# Editing an antibody Fv against an Asgard NrdH-redoxin

The target is NrdH-redoxin from the Asgard group: MKVEVYTAPEDPNSDQLKEFLENRGVNYEEKCVVTQPELFDELVGRTGQGSVPACIVEGDIFVGFDSRVKRRLTQALDNNR

The starting antibody Fv is: VH: QVQLVQSGAEVKKPGSSVKVSCKASGGNSGFILLSWVRQAPGQGLEWMGWIISASGRANYAQKFQGRVIITADESSNTAYMELNSLKSEDTAVYYCAKSEWLSDDDQGTSDLISFVIWGQGTMVTVSS VL: DIVLTQTPLSLPVSLGDQASISCRSSQSLVNNNGNNLLHWYLQKPGQSPKLLIYKASNRFSGVPDRFSGSGSGTDFTLKISRVEAEDLGVYFCSQDYSFPQYTFGAGTKLELK

Folding the sequences together gives this model.
């Protein structure tokens, strides 16, 4: 299962998404758009916007991390186990 | 506390070019996305273009396409805006403005918001 | 291009008045996450613009709570509950919805009667 996470440092929403994935034992590739600025171009190209965090599970795109996104993301992670 | 410091005022003749610099300094002074915005005397704000410093990728407002070149030097945290074929209507204050990540507790996102930190402006006067 | 239409272009007030400034977009500024990508700036005389409100309703750091933003989609409002002398200047709206292209409204001048 391929999981990619776009983040920015010192962003609580990015931190919460990473913690959520780690608590579920999900391996992911972190793409910090500040430390590797070329990843900002990639983020915009894939999501259509310059928002963090963003999570991509087997090509399915999840932008932000609130209760609605958490529910949708949980289902996507369970469906791809 | 990032500050944007721009180069000094310039007086130019029609048909010439101007190159304005914008240096980010202080705090964590790098930038991901930096815009140039101009303001003619007594007029509103007009976005000219932006640059992503790491890739060198720039995008320009249609009005300025072909006349403006925006570049960056990552090693010095400095961006440049060059405007060619100057006309009297290009007389304006030219600002650089840095994007920043701003969060929204209600939305679960942080967005790269344009025009958060502004330089002091550079007056460019085009006269014969 | 997304056109932002501000009304009024000039707003004469007395200190202590409530002020209301409108910004209307030629198309919806709501992204897929429900964010309204419309922002407000104040440019005081002789100064660079400063961010006041981002994403329609969020006050930027240090902005007094007499400033509030509201609206969604195409119609947005900036309100000042009690105008103070330091609030005088030109107010601009801007949008990042049409990335990679950005636009500004024409401005609303808040000035003393």
């Amino acid at each position: 299962m391929k999981v990619e996470v776009y983040t920015a440092p010192e962003d609580p929403n990015s931190d919460q998404l990473k913690e959520f994935l780690e608590n579920r034992g999900v391996n992911y590739e972190e793409k910090c758009v500040v430390t590797q600025p070329e990843l900002f171009d990639e983020l915009v190209g894939r999501t259509g916007q310059g928002s963090v965090p963003a999570c991509i599970v087997e090509g399915d795109i999840f932008v932000g991390f609130d209760s609605r996104v958490k529910r949708r993301l949980t289902q996507a992670l369970d469906n791809n186990r | 506390q990032v500050q944007l410091v721009q180069s000094g005022a310039e007086v130019k003749k029609p048909g010439s070019s101007v190159k304005v610099s914008c240096k980010a300094s202080g705090g964590n002074s790098g930038f991901i996305l930096l815009s140039w915005v101009r303001q003619a005397p007594g007029q509103g704000l007009e976005w000219m273009g932006w640059i992503i410093s790491a890739s060198g990728r720039a995008n320009y407002a249609q009005k300025f396409q072909g006349r403006v070149i925006i570049t960056a030097d990552e090693s010095s945290n400095t961006a440049y805006m060059e405007l060619n074929s100057l006309k009297s209507e290009d007389t304006a204050v030219y600002y650089c403005a840095k994007s920043e990540w701003l969060s929204d507790d209600d939305q679960g996102t942080s967005d790269l918001i344009s025009f958060v930190i502004w330089g002091q402006g550079t007056m460019v006067t085009v006269s014969s | 291009d997304i056109v932002l239409t501000q009304t009024p272009l000039s707003l004469p007030v007395s200190l202590g008045d409530q002020a209301s400034i409108s910004c209307r977009s030629s198309q919806s500024l709501v992204n897929n996450n429900g964010n309204n990508l419309l922002h407000w700036y104040l440019q005081k005389p002789g100064q660079s613009p400063k961010l006041l409100i981002y994403k329609a309703s969020n006050r930027f750091s240090g902005v007094p709570d007499r400033f509030s933003g509201s609206g969604s989609g195409t119609d947005f409002t900036l309100k000042i509950s009690r105008v103070e002398a330091e609030d005088l200047g030109v107010y601009f709206c801007s949008q990042d919805y049409s990335f990679p292209q950005y636009t500004f409204g024409a401005g609303t001048k808040l000035e003393l009667k």

The site combines a helical stretch of the target around Pro37 and Phe40 with loops carrying Asp11, Val33, Val34, Gly48 to Pro53, and Gly64. At the start, heavy Trp101 in CDR-H3 lies against target Ala8, Val33, Phe40 and Val52, while heavy residues 108 to 111 run past target Asp11, Asn13, Ser51, Val52, Val63 and Phe65. Numbering is sequential along each chain and follows no antibody scheme. All structures and binding changes here are computational predictions, not laboratory observations.

## CDR-H3 beside target Asp11

Step 1 changes heavy serine 110 to glycine, and the complex is predicted to form less readily than with the starting design. The backbone hydrogen bond to target Val52 survives, but the side-chain bond to target Asp11 goes. Heavy Ser103 picks up that aspartate, while heavy Gly108 loses target Asn13 and heavy Thr109 loses target Val63. Glycine may leave this stretch too flexible.

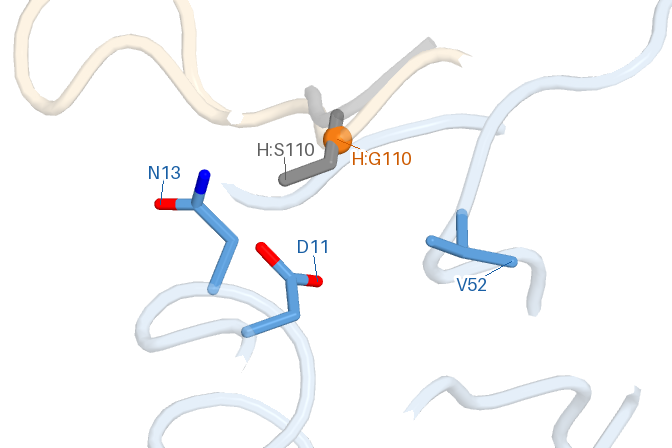
Heavy serine 110 to glycine, with the old side chain in gray, the new residue in orange, and target Asp11, Asn13 and Val52 in blue. In every panel, a dashed line is a polar contact in that particular model; the text counts only contacts that most of the models share.

Carrying heavy serine 110 to leucine, the modelled complex in step 2 appears more stable than the starting one, and this design becomes the current lead. Leucine keeps the backbone bond to target Val52 and rests against target Asp11, although heavy Trp101 loses target Ala8. The serine's hydrogen bond is apparently dispensable when a larger side chain supplies packing in its place.

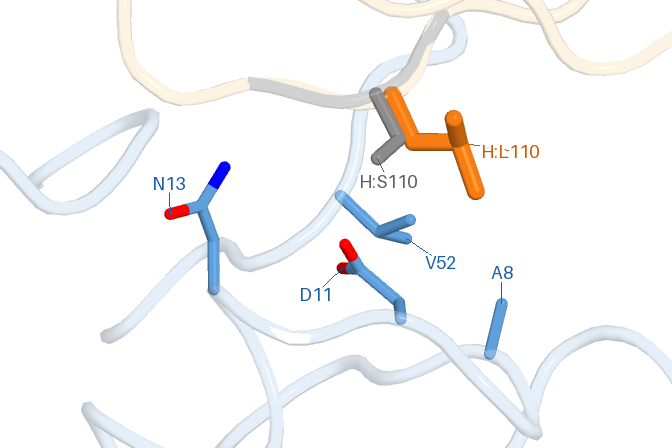
Heavy serine 110 to leucine, beside target Ala8, Asp11, Asn13 and Val52.

## The heavy chain around target Phe40, Asp41 and Ser51

Step 3 pairs heavy tryptophan 101 to phenylalanine with heavy aspartate 111 to threonine, and is predicted to underperform the current lead. The smaller ring holds target Val33 and Val52 but gives up Val34 and Phe40. Threonine still hydrogen-bonds to target Ser51, and light Asn31 gains contact with target Gln49. The lost hydrophobic packing is a plausible cost, but this pair cannot assign blame.

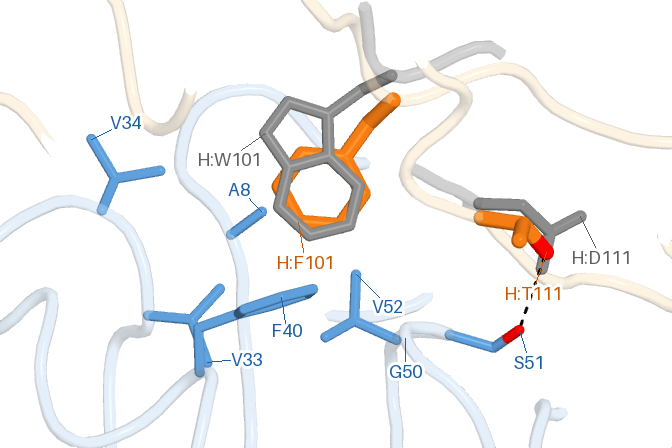
Heavy tryptophan 101 to phenylalanine and aspartate 111 to threonine, with target residues including Val33, Val34, Phe40, Ser51 and Val52.

With only heavy aspartate 111 to threonine in place, step 4 is expected to engage the target less well than the current lead. Both residues hydrogen-bond to target Ser51, so the contacts do not explain the drop. Aspartate's charge or geometry may matter.

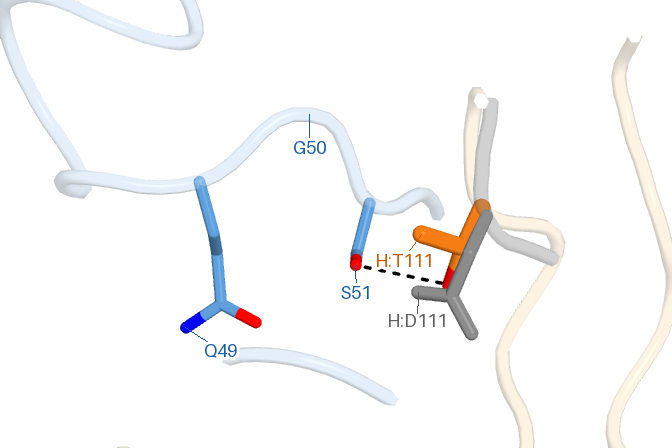
Heavy aspartate 111 to threonine, beside target Gln49, Gly50 and Ser51.

Upon changing heavy leucine 33 to isoleucine and heavy arginine 57 to glutamine in step 5, the complex is predicted to form less readily. Isoleucine packs against target Phe40, which leucine only grazes in the current lead. Glutamine, however, replaces a salt bridge to target Asp41 with a hydrogen bond, and the lost charge pairing may outweigh the added packing.

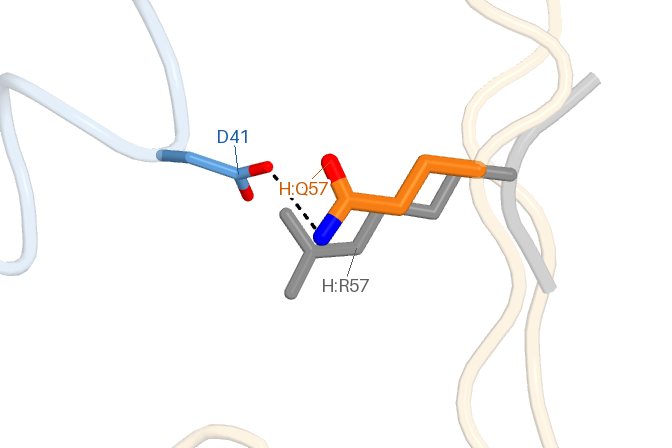
Heavy arginine 57 to glutamine, facing target Asp41.

Carrying heavy tryptophan 101 to phenylalanine alone, the computed complex in step 6 looks less stable than the current lead. Phenylalanine retains target Val33, Val34 and Val52 but misses Phe40. The larger indole probably spans this hydrophobic patch better. Each edit from step 3 is therefore unfavorable on its own.

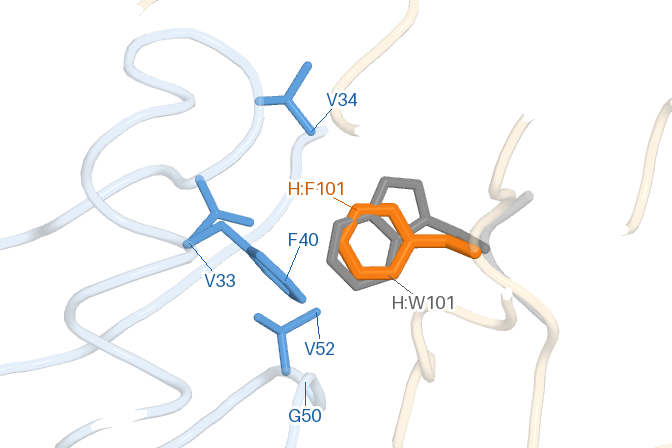
Heavy tryptophan 101 to phenylalanine, among target Val33, Val34, Phe40, Gly50 and Val52.

Step 7 combines heavy isoleucine 32 to leucine with heavy threonine 109 to histidine, and falls far short of the current lead in the prediction. Beforehand, the isoleucine brushes target Val33 and the threonine sits against target Ser51 and Val63. The variant cannot be placed reliably on the target, so there are no new contacts to interpret, and either edit could be responsible.

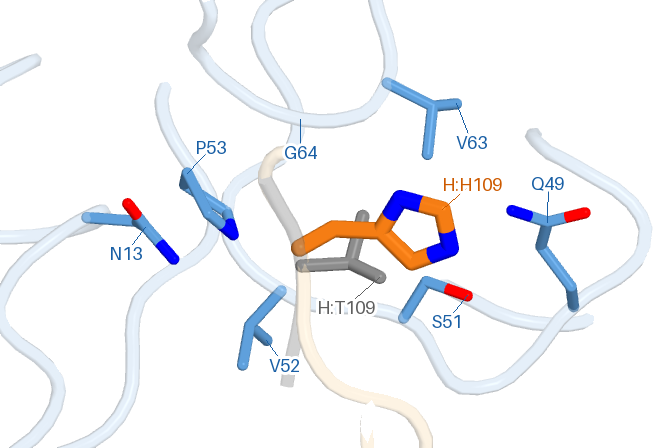
Heavy threonine 109 to histidine, with target residues including Asn13, Ser51, Val63 and Gly64.

With heavy arginine 57 to glutamine by itself, step 8 is modelled as engaging the target worse than the current lead. The salt bridge to target Asp41 dwindles to a marginal contact. This supports the reading of step 5: a long, positive side chain seems to suit this acidic spot on the helix.

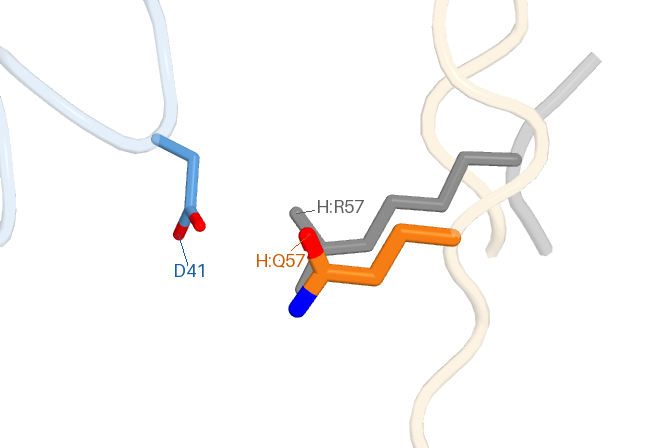
Heavy arginine 57 to glutamine, next to target Asp41.

Upon changing heavy aspartate 111 to serine in step 9, the complex is expected to form less readily. The hydrogen bond to target Ser51 persists, and light Asn31 gains packing against target Gln49. Serine and threonine both keep the bond and both lose ground, which suggests that a neutral hydroxyl cannot stand in for the carboxylate, a strong hydrogen-bond acceptor.

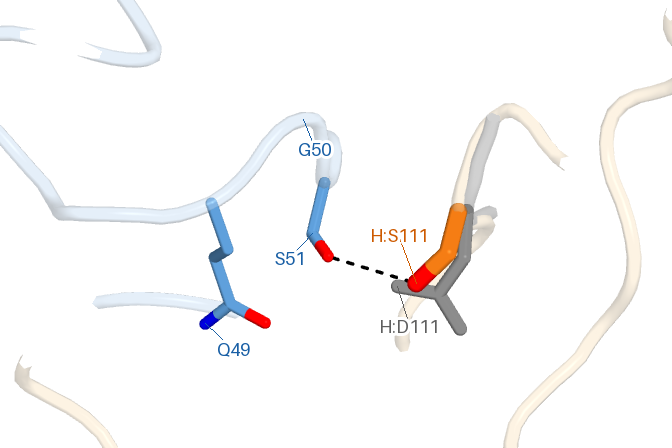
Heavy aspartate 111 to serine, beside target Gln49, Gly50 and Ser51.

## Around target Gln49 and Val63

Carrying light asparagine 35 to leucine, the modelled complex in step 10 appears about as stable as the current lead. Either side chain only skims target Gln49, which may be why swapping polar for nonpolar matters little. The asparagine stays.

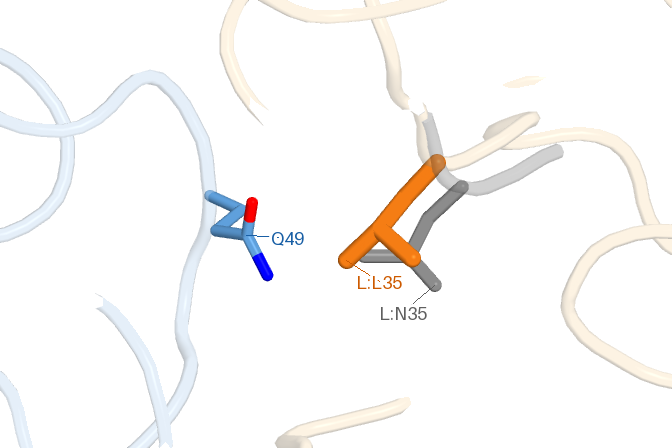
Light asparagine 35 to leucine, near target Gln49.

Step 11 makes two edits, heavy alanine 54 to glycine and heavy threonine 109 to methionine, and is predicted to outperform the current lead by a wide margin. Both are carried forward. Heavy position 54 gives up packing on target Pro37 for a faint contact with Glu38. Heavy position 109 shifts from target Ser51 and Val63 to Val63 and Gly64. A flexible, nonpolar methionine plausibly fits well over the valine and the neighboring glycine backbone, but neither edit is tested alone, so the credit belongs to the pair.

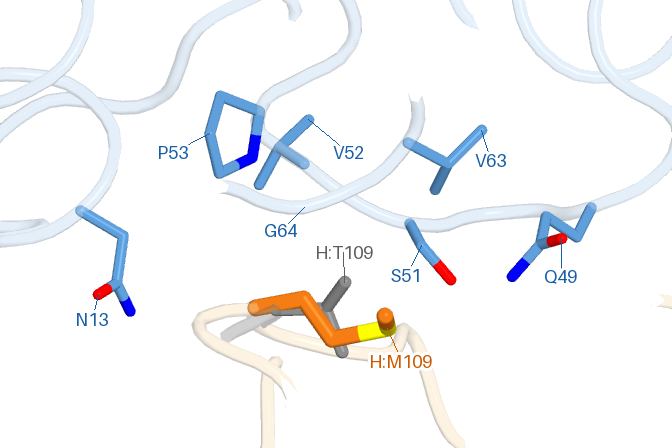
Heavy threonine 109 to methionine, with target residues including Ser51, Val63 and Gly64.

## The target's Pro37 helix and the surrounding loops

With heavy serine 55 to asparagine and heavy leucine 112 to serine in place, step 12 is predicted to engage the target far worse than the current lead. In the lead, heavy Ser55 hardly reaches target Glu38, whereas heavy Leu112 packs against target Phe40 and shares a backbone hydrogen bond with Gly50. No dependable bound arrangement emerges for the variant. Losing the leucine looks the likelier cause, though the edits are not separated.

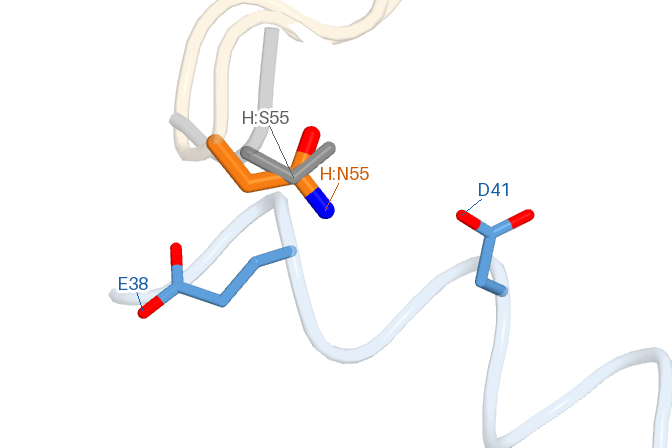
Heavy serine 55 to asparagine, overlaid on the earlier design's pose, with target Glu38 and Asp41.

Upon changing heavy isoleucine 32 to leucine and heavy methionine 109 to alanine in step 13, the complex is computed to form far less readily. Leucine keeps target Pro37 and Phe40 but loses Val34, and heavy Trp101 gains target Phe40. Alanine trades methionine's packing against target Val63 and Gly64 for glancing contacts with Asn13, Val52, Pro53 and Gly64, so it may be too short for this surface.

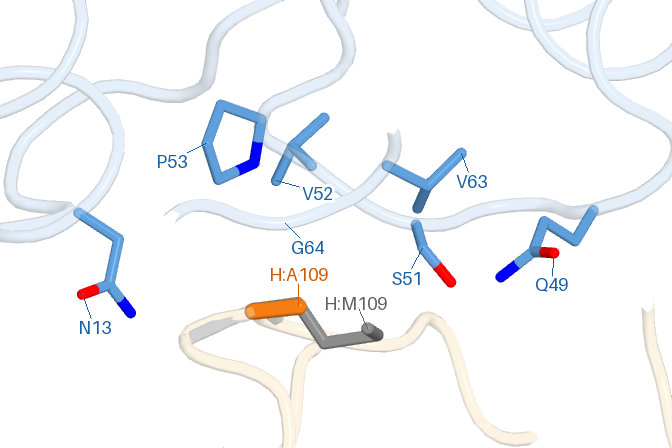
Heavy methionine 109 to alanine, with target residues including Asn13, Val52, Pro53, Val63 and Gly64.

Carrying just heavy isoleucine 32 to leucine, the modelled complex in step 14 appears more stable than the current lead and takes its place. Leucine again keeps target Pro37 and Phe40 and drops Val34. No added contact explains the gain, though the different branching may fit the helix more comfortably. This points to heavy Ala109 as the problem in step 13. It also casts suspicion on heavy His109 in step 7, less firmly because that step starts from an earlier lead.

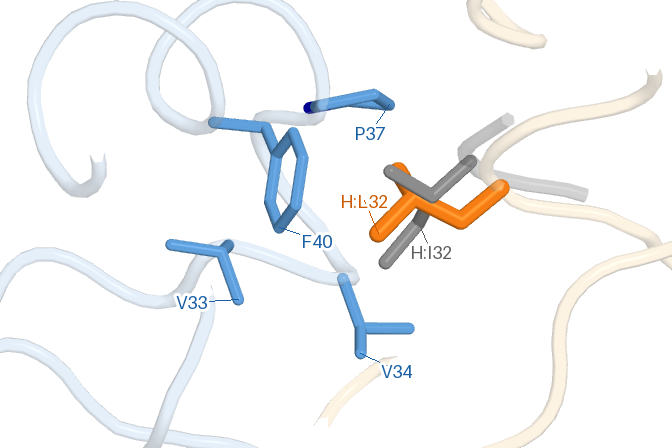
Heavy isoleucine 32 to leucine, beside target Val33, Val34, Pro37 and Phe40.

Step 15 joins heavy isoleucine 52 to phenylalanine with heavy alanine 58 to threonine, and roughly matches the current lead in the prediction. Neither edit is kept. Phenylalanine covers target Pro37 and Phe40 as isoleucine does, while heavy position 58 has no consistent contact either way. Heavy Trp101 gains target Phe40, but heavy Leu32 and Leu33 lose it, and heavy Ser55 loses target Glu38. The packing seems to be redistributed without net benefit.

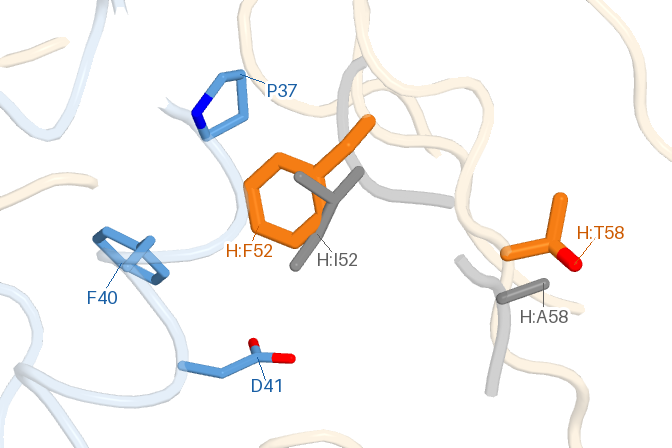
Heavy isoleucine 52 to phenylalanine and alanine 58 to threonine, with target Pro37, Phe40 and Asp41.

## CDR-L3 and CDR-H2

With light tyrosine 102 to phenylalanine in place, step 16 is expected to engage the target far worse than the current lead. Neither ring makes lasting contact with the target. Even so, light Asn31 and Asn33 lose their hydrogen bonds to the backbone of target Gly48 and Thr47, respectively, and target Phe40 exchanges contact with heavy Leu33 for heavy Trp101. The tyrosine hydroxyl may help position the binding loops from within the antibody.

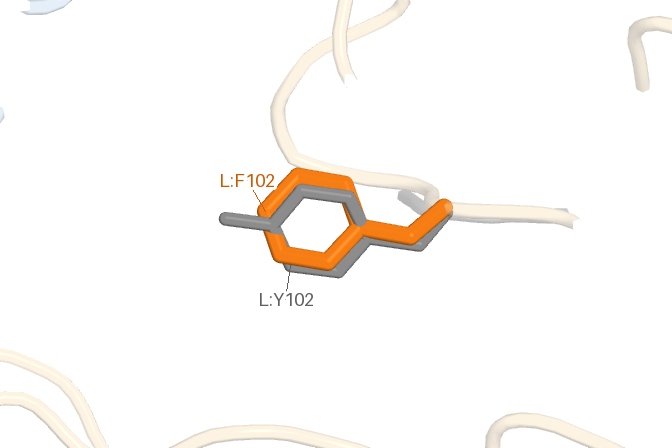
Light tyrosine 102 to phenylalanine, with no target residue near enough to be drawn.

Upon changing heavy isoleucine 52 to phenylalanine alone in step 17, the complex is predicted to form about as readily as with the current lead, so isoleucine stays. Contact with target Pro37 and Phe40 holds, and the neighboring contacts shift just as in step 15. That rearrangement thus follows the phenylalanine, whose extra bulk seems to displace about as much useful packing as it provides.

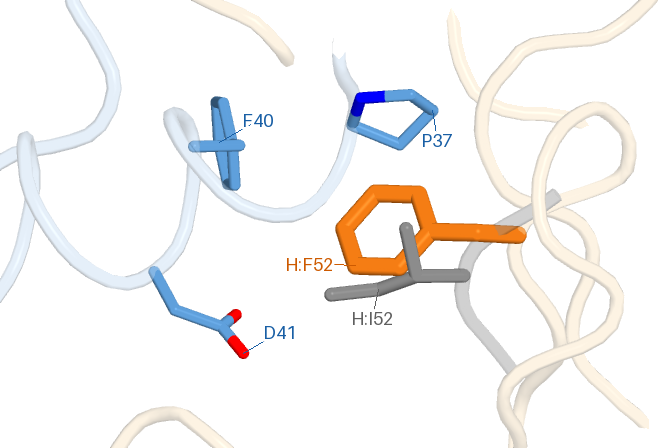
Heavy isoleucine 52 to phenylalanine, beside target Pro37, Phe40 and Asp41.

## The whole interface

The best design overall comes from step 14. Its edits are all on the heavy chain: isoleucine 32 to leucine, alanine 54 to glycine, threonine 109 to methionine and serine 110 to leucine. It is predicted to bind far better than the start, and its interface is modelled with confidence.

Its sequence is: VH: QVQLVQSGAEVKKPGSSVKVSCKASGGNSGFLLLSWVRQAPGQGLEWMGWIISGSGRANYAQKFQGRVIITADESSNTAYMELNSLKSEDTAVYYCAKSEWLSDDDQGMLDLISFVIWGQGTMVTVSS VL: DIVLTQTPLSLPVSLGDQASISCRSSQSLVNNNGNNLLHWYLQKPGQSPKLLIYKASNRFSGVPDRFSGSGSGTDFTLKISRVEAEDLGVYFCSQDYSFPQYTFGAGTKLELK

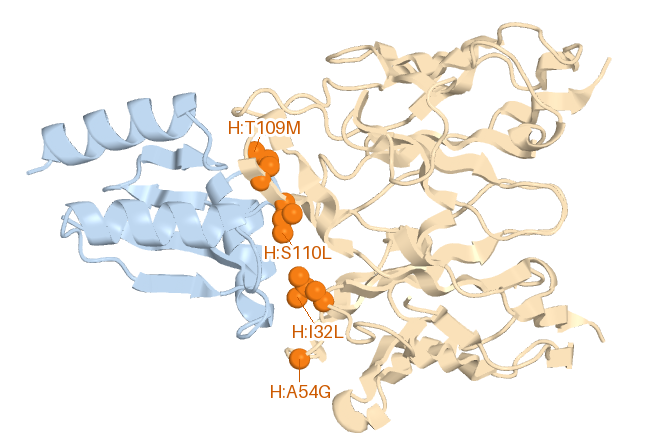
The final complex, with the target in pale blue, the antibody in pale orange and the side chains that differ from the start as orange spheres.

The predictions favor hydrophobic cover over the target's Pro37 and Phe40 patch, supplied by heavy Leu32, Leu33, Ile52 and Leu112 and light Phe99. Leucine is preferred to isoleucine at heavy 32, while an aromatic ring at heavy 52 adds nothing clear. Beside that patch, they favor tryptophan's large ring at heavy 101, against target Val33 and Val52, and a positive arginine at heavy 57, opposite target Asp41.

Along CDR-H3, the backbone of heavy Gly108, Leu110 and Leu112 pairs with that of target Phe65, Val52 and Gly50. The favored side chains are leucine at heavy 110 against target Asp11, aspartate at heavy 111 for target Ser51, and a long, nonpolar methionine at heavy 109 over target Val63 and Gly64, introduced together with heavy Gly54. Light Asn31, Asn33 and Asn35 add hydrogen bonds along target Thr47 to Gln49, though light 35 tolerates leucine in an earlier lead.

The predictions argue against shrinking heavy 101 or 109, putting glycine at heavy 110, or neutralizing heavy 57 or 111. Histidine at heavy 109 and serine at heavy 112 are also suspect, on the evidence of paired edits only. They also favor keeping the hydroxyl of light Tyr102, even though that residue has no stable contact with the target.